Target, an SRPBCC family protein from Sphingobacteriaceae: MIEIKQTSGIYTLLNKQILPLSIDEAWSFFSAPKNLTKLTPTTMNFEITNGEYDEIYAGQIITYMVSVLPGMRTKWVTEITHVLAKTYFVDEQRFGPYALWHHEHHFKETDKGTLIHDKVVYKLPLGTVGRFVAGRFIESKLRTIFGYREAFLHRNFVQLNA

Starting design, an 89-residue minibinder: MKFERETKKFIVEVEKNENGELEAKIYDKDGNEGSLEDFLDAVPKGGPIFAKLYKIVVSYNYSPDDEEIIEKLSATIKELLEAYEEENQ

Modelled complex:
């Protein structure tokens, strides 16, 4: 289960999952933008719109459309700000629904496979109004998104491929 | 900019604070300040009021017309307070 904590309108989300993959296999999967679309619920209709990149690199801009509500598709612009192969990468929102969105993806080899560790730091727009109005909805949505991701990874790397 | 709405039991004011963020203040008719969070807790989270409020928040960066947002937010909070009044009679 993910952990979400908030201090003065800044939220921190932490998530961990161990997959029976080598570090090379985990990196290959998670560092390919096309695979990241598989990790979001299909109802979000996540679509990358600006490229055919096989890998990530620092400074890369990824543009996509996503359904934030039924009938409401929005553009989200992400920059990959940091990449250290097989260790971590960072993506940050440049344009989208958050006031702040910073997502670290960490990879560490263990005796049981590769530990996938996510840290998201985010802030809602509209200050205290945004926090009280949308904070609980967005926490619930993030729990659904990471729950879906956890189930997908378990099906594809533990149940079917193990 | 500031918008004020009134219900049978409450007054709501929506305005920008000193940091440029929107703030909603709710008072009863005796002047006691209430909490937006408490009123939100008293209505269904999956209902239309939450959906309207959520849409206002997530759409802000795409069309940040402050007057329009303040008007919509104040009107929607009035709906929230009216729903609260009906359920707590």
């Amino acid at each position: 289960m993910i952990e979400i904590k908030q201090t003065s309108g800044i939220y921190t989300l932490l998530n961990k999952q161990i997959l029976p993959l080598s570090i090379d296999e985990a990196w290959s999967f998670f560092s390919a933008p096309k695979n990241l679309t598989k990790l979001t619920p299909t109802t979000m209709n996540f679509e990358i719109t600006n490229g055919e990149y096989d890998e990530i690199y620092a400074g890369q801009i990824i543009t996509y459309m996503v359904s934030v509500l039924p009938g409401m598709r929005t553009k989200w612009v992400t920059e990959i700000t940091h990449v250290l192969a097989k260790t971590y990468f960072v993506d940050e929102q440049r344009f989208g629904p958050y006031a702040l969105w910073h997502h670290e993806h960490h990879f560490k080899e263990t005796d049981k496979g590769t530990l996938i560790h996510d840290k998201v730091v985010y802030k809602l727009p509209l200050g205290t109004v945004g926090r009280f109005v949308a904070g609980r909805f967005i926490e619930s949505k993030l729990r659904t998104i990471f729950g879906y991701r956890e189930a997908f990874l378990h099906r594809n790397f533990v149940q079917l491929n193990a | 900019m500031k918008f004020e709405r009134e219900t049978k039991k409450f007054i709501v004011e929506v305005e920008k604070n000193e940091n440029g963020e929107l703030e909603a203040k709710i008072y009863d008719k005796d002047g006691n300040e209430g909490s937006l969070e408490d009123f939100l807790d008293a209505v269904p989270k999956g209902g239309p009021i939450f959906a309207k409020l959520y849409k206002i928040v997530v759409s802000y960066n795409y069309s940040p017309d402050d007057e329009e947002i303040i008007e919509k937010l104040s009107a929607t909070i009035k709906e929230l307070l009216e729903a609260y009044e009906e359920e707590n009679q």

All structures and outcomes here are computed predictions, and none is measured in the laboratory.

## Trial 1: E21L and A24N

Both mutations lie in the binder's third strand, where E21 forms a salt bridge with target K123 and A24 grazes target V129. The variant ranks level with the starting design, which remains the current lead. L21 has no lasting contact, while N24 hydrogen-bonds to target T128. The new bond may offset the lost bridge, or both may matter little.

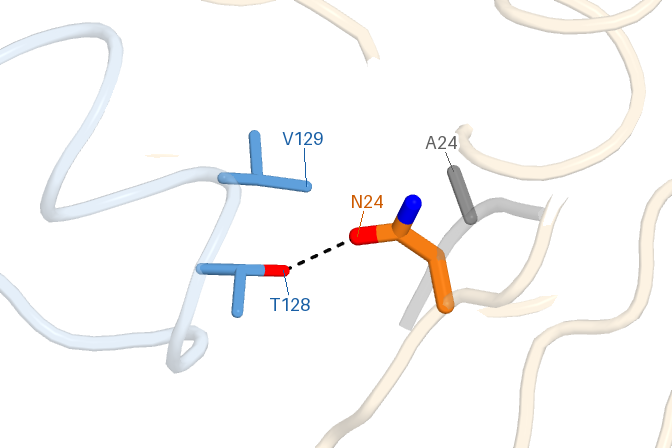
A24N beside target T128 and V129, with the old side chain gray, the new one orange and target residues blue. The close-ups each come from a single predicted structure, whose polar contacts are dashed; the discussion ignores those that don't recur across predictions.

## Trial 2: E37V

E37, in the binder's first helix, rests against target F132. The mutation is predicted to be harmless but brings no gain, and is not kept. Valine meets the same ring, suggesting that this contact needs only side-chain carbons.

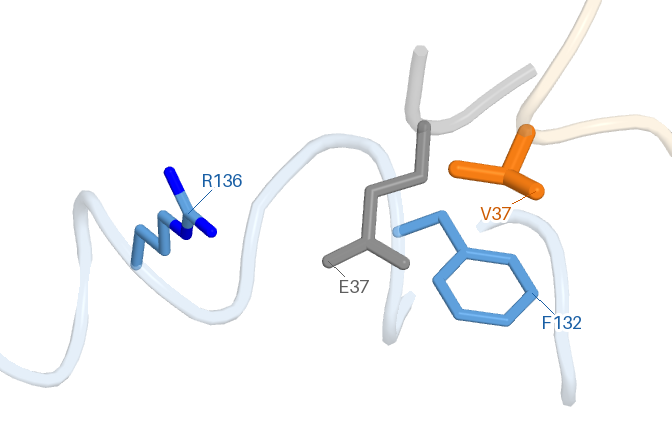
E37V with target F132 and R136.

## Trial 3: Y62A

Y62, at the end of the binder's second helix, touches target T74, F95, G96 and P97 and hydrogen-bonds to the backbone of K75. The alanine variant underperforms in silico and is discarded. It cannot be placed reliably on the target, probably because a methyl group is too small to anchor this end of the helix.

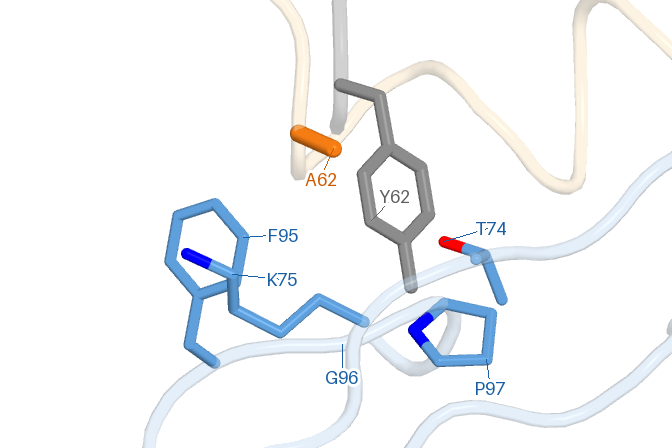
Y62A with target T74, K75, F95, G96 and P97.

## Trial 4: Y60A

Binder Y60, also in the second helix, lies against target L126. With alanine here the design ranks higher and becomes the current lead. A60 still touches L126, so the ring appears unnecessary, and a smaller residue may let the helix sit more comfortably against this target loop.

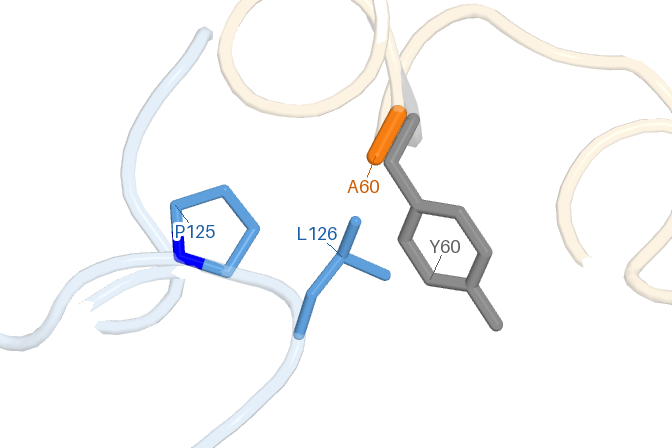
Y60A with target P125 and L126.

## Trial 5: S59A

The neighboring binder residue, S59, only brushes target M72. This mutation is predicted to be harmful and is dropped. A59 makes no persistent contact, binder V58 picks up M72, and binder V57 loses target A134. These small shifts do not clearly explain the decline.

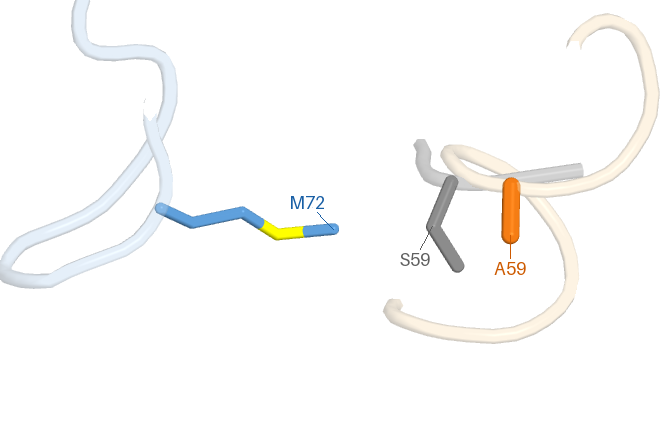
S59A with target M72.

## Trial 6: Y54F and N61M

In the binder's second helix, Y54 contacts target L69, A134, F137 and I138, while N61 hydrogen-bonds to the backbone of target G96 and Y98. The double mutant outperforms the current lead in silico by a wide margin and replaces it.

The binder shifts on the target. F54 retains A134 and F137, and M61 lies among target P97, Y98, P125 and I138. Binder E37 gains a salt bridge to target R131, and binder E21 and L40 reach target A99 and T128, respectively, although some contacts elsewhere are lost. Both mutations remove polar groups from a largely nonpolar surface, which plausibly outweighs the lost hydrogen bonds. Their individual contributions are not separated.

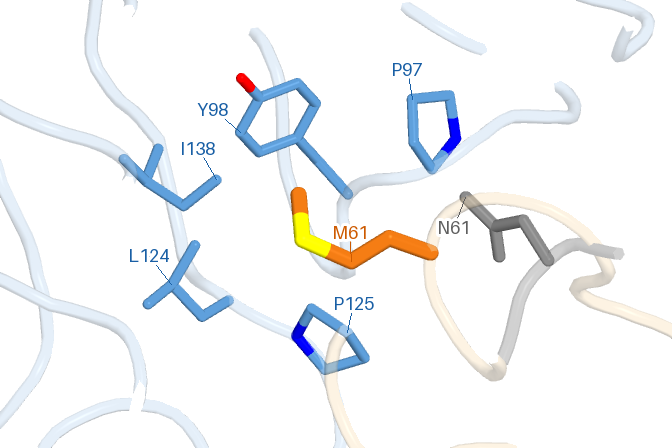
N61M, with the old binder overlaid on the new pose, beside target P97, Y98, L124, P125 and I138.

## Trial 7: L36F and E37A

In the binder's first helix, L36 skims target V129, while E37 now touches target T128 and F132 and pairs with R131. The variant ranks lower, and neither mutation is retained. F36 settles against V129, but A37 disengages, and binder L40 loses T128 and V129. New contacts with target L126 and F132 form elsewhere. The missing salt bridge could be responsible, as could the larger ring displacing L40.

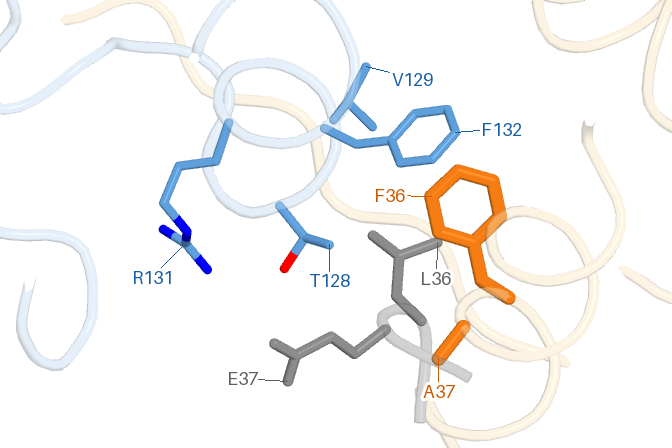
L36F and E37A with target T128, V129, R131 and F132.

## Trial 8: V43F

V43 sits in a binder loop and has no consistent contact with the target. Phenylalanine is predicted to be harmful here, so valine stays. F43 does not engage the target either, yet binder P64 loses target F95 and G96. The effect is presumably indirect, perhaps arising from altered packing within the binder.

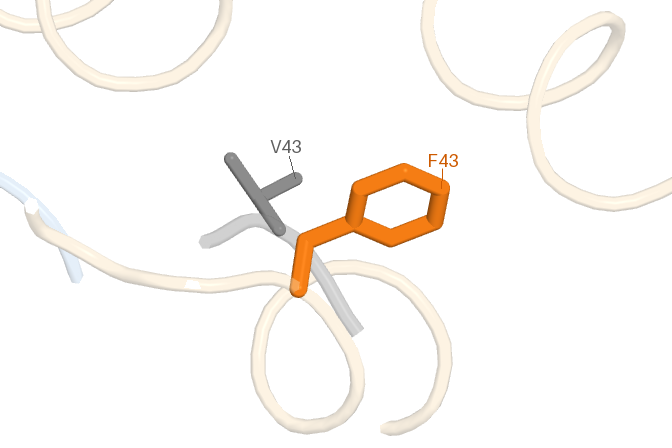
V43F, with no target residue near enough to be drawn.

## Trial 9: Y62M and P64A

In the current lead, binder Y62 touches target V68 and makes a backbone hydrogen bond with T74. P64, in the following binder loop, lies against target F95 and G96. Together the mutations are predicted to be helpful, and both are carried forward.

M62 extends across target V68, M72, R73 and T74. A64 leaves the interface, but binder S63 takes over F95 and binder V58 gains target L69, while binder L53 and V57 lose target V129 and A134, respectively. Flexible methionine may follow these target strands better than tyrosine while supplying the reach that alanine lacks at position 62. Removing the proline may also let the loop adjust, so neither mutation can be credited alone.

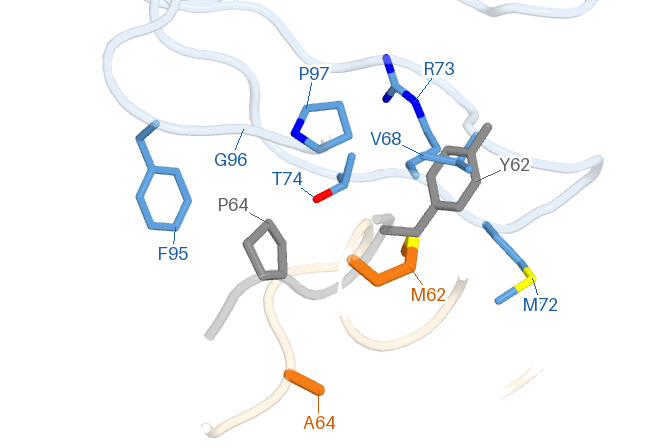
Y62M and P64A with target V68, M72, R73, T74, F95, G96 and P97.

## Trial 10: I56W

I56, in the binder's second helix, makes glancing contact with target L126. The mutation is neutral in silico and is not adopted. Tryptophan also only grazes L126, so its bulk seems to go unused. Binder L53 and V57 gain contacts, while binder M61 loses target Y98.

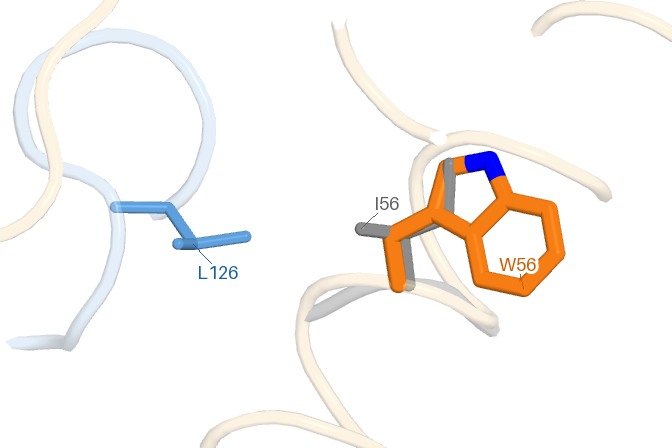
I56W with target L126.

## Trial 11: V57I and M62F

Binder V57 fits against V129, G130 and V133 of a target helix, and binder M62 spans target V68, M72, R73 and T74. This pair ranks far lower and is rejected.

I57 keeps V133 and gains L126 but loses V129 and G130, while F62 touches only V68 and I138. In the binder's first helix, E37 loses its bridge to target R131, L40 loses T128 and D41 loses F132. Glycine allows a close approach, so an extra methyl group opposite G130 may push the helices apart. The rigid ring at binder position 62 could equally be disruptive.

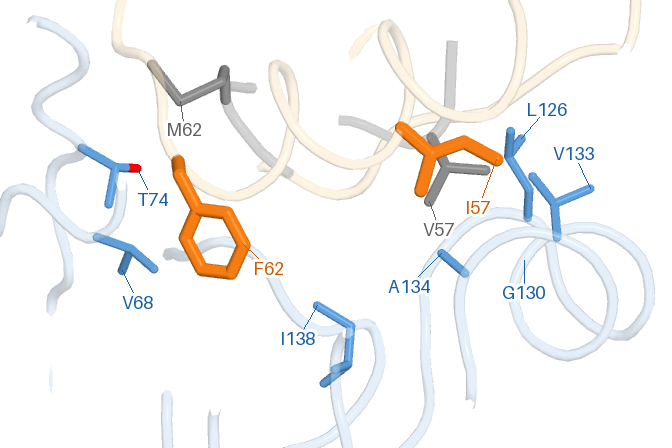
V57I and M62F with target V68, T74, L126, G130, V133, A134 and I138.

## Trial 12: E21S

Binder E21 touches target A99 and forms a salt bridge with K123. Serine leaves the ranking essentially unchanged, and the current lead stands. S21 hardly reaches A99, but binder E23 now pairs with K123 and touches target G127. A second acid on the same strand apparently can stand in for the first.

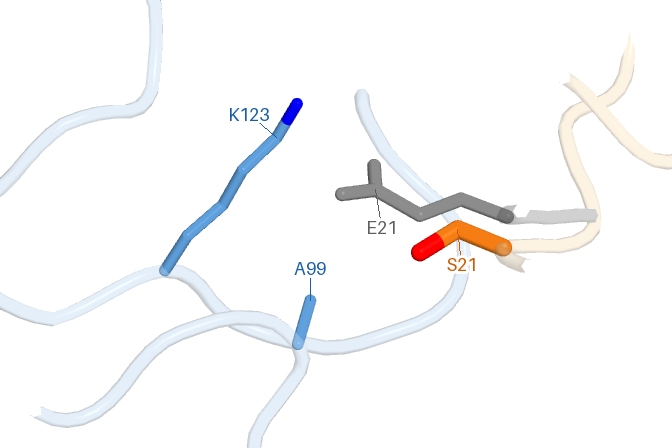
E21S with target A99 and K123.

## Trial 13: E37D and I77L

Binder E37 contacts target T128, R131 and F132, while I77, in the binder's third helix, lightly touches target V129. The mutations are predicted to be harmless, without improvement, and are set aside. The shorter D37 keeps only the bridge to R131, and L77 has no regular contact. Binder L36 and F50 pick up T128 and F132, respectively, which may compensate for the lost packing.

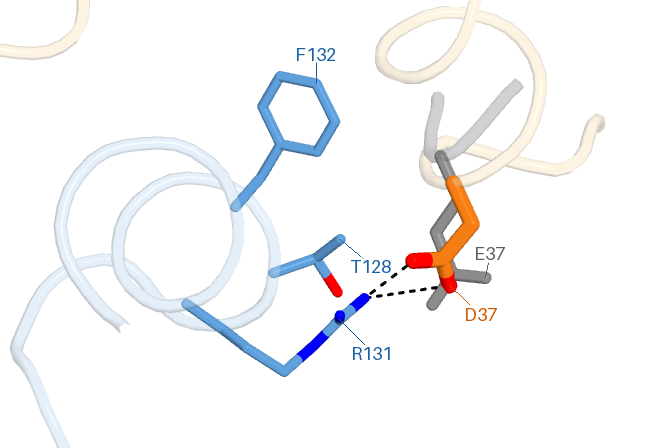
E37D with target T128, R131 and F132.

## Trial 14: E37L and F54L

Binder E37 pairs with target R131 and touches T128 and F132, while binder F54 covers target V133, A134 and F137. The variant underperforms the current lead in silico and is not kept. L37 retains only T128, and L54 just brushes V133. Loss of the charge pair, of the ring's broad nonpolar contact, or of both is the likely cause.

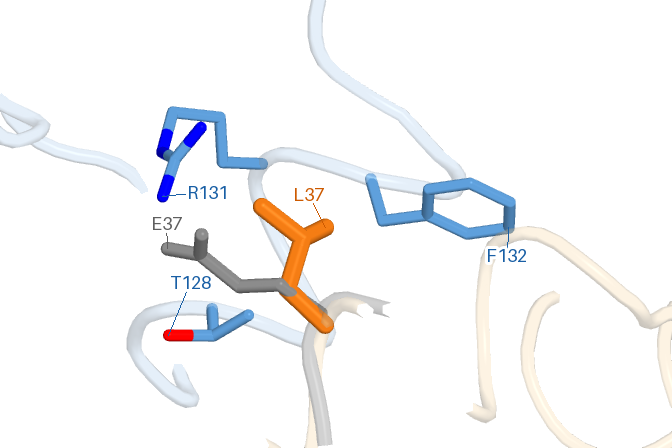
E37L with target T128, R131 and F132.

## Trial 15: S63T

S63, in the loop after the binder's second helix, touches target F95. The threonine variant ranks about the same, so serine is retained. T63 also reaches target G96, an addition that appears too small to matter.

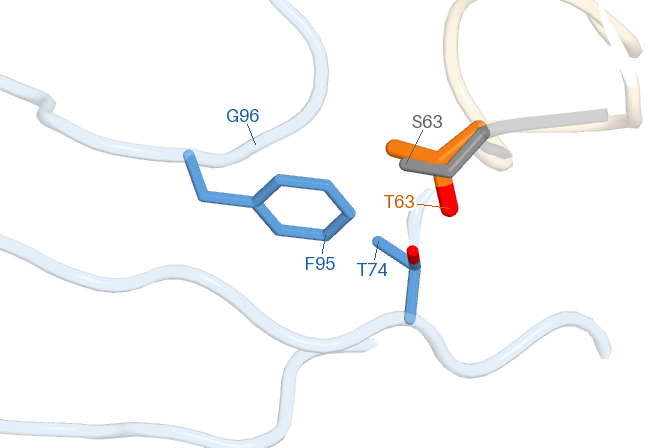
S63T with target T74, F95 and G96.

## The final design and the target's preferences

The best design comes from trial 9 and carries Y54F, Y60A, N61M, Y62M and P64A. It ranks far higher than the starting design, and its interface is predicted with confidence.

Final sequence: MKFERETKKFIVEVEKNENGELEAKIYDKDGNEGSLEDFLDAVPKGGPIFAKLFKIVVSAMMSADDEEIIEKLSATIKELLEAYEEENQ

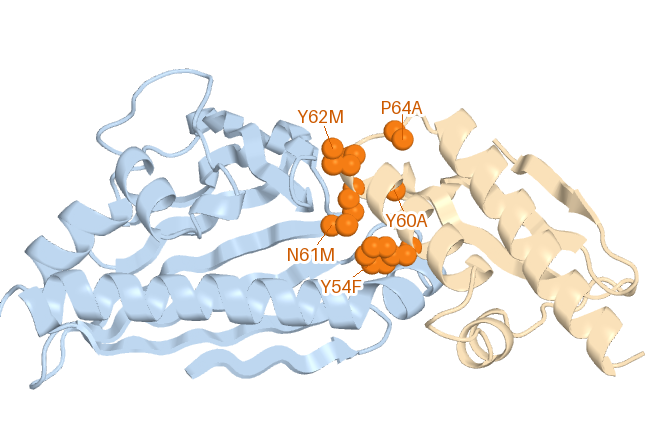
The final complex, with the target pale blue, the binder pale orange and side chains that differ from the start shown as orange spheres.

The predictions favor a largely nonpolar second helix on the binder, with side chains sized to each site. Binder F54 and V57, supported by L40, F50, L53 and L73, cover the target helix from T128 to F137. Alanine suits binder position 60, opposite target P125 and L126. Methionine is favored at 61, among target P97, Y98, P125 and I138, and at 62, along target V68 and M72 to T74, though each enters with a partner mutation.

At the edges, the predictions lean toward an acid at binder position 37. In the shifted pose, aspartate preserves the bridge to target R131, whereas both double mutants lacking the charge rank lower. Binder E21 is replaceable, and extra bulk at 56 or 63 brings no predicted benefit.

The mutations to avoid, by these predictions, are alanine at binder position 62 or 59, phenylalanine at 43, the pairs L36F/E37A and E37L/F54L, and especially V57I combined with M62F.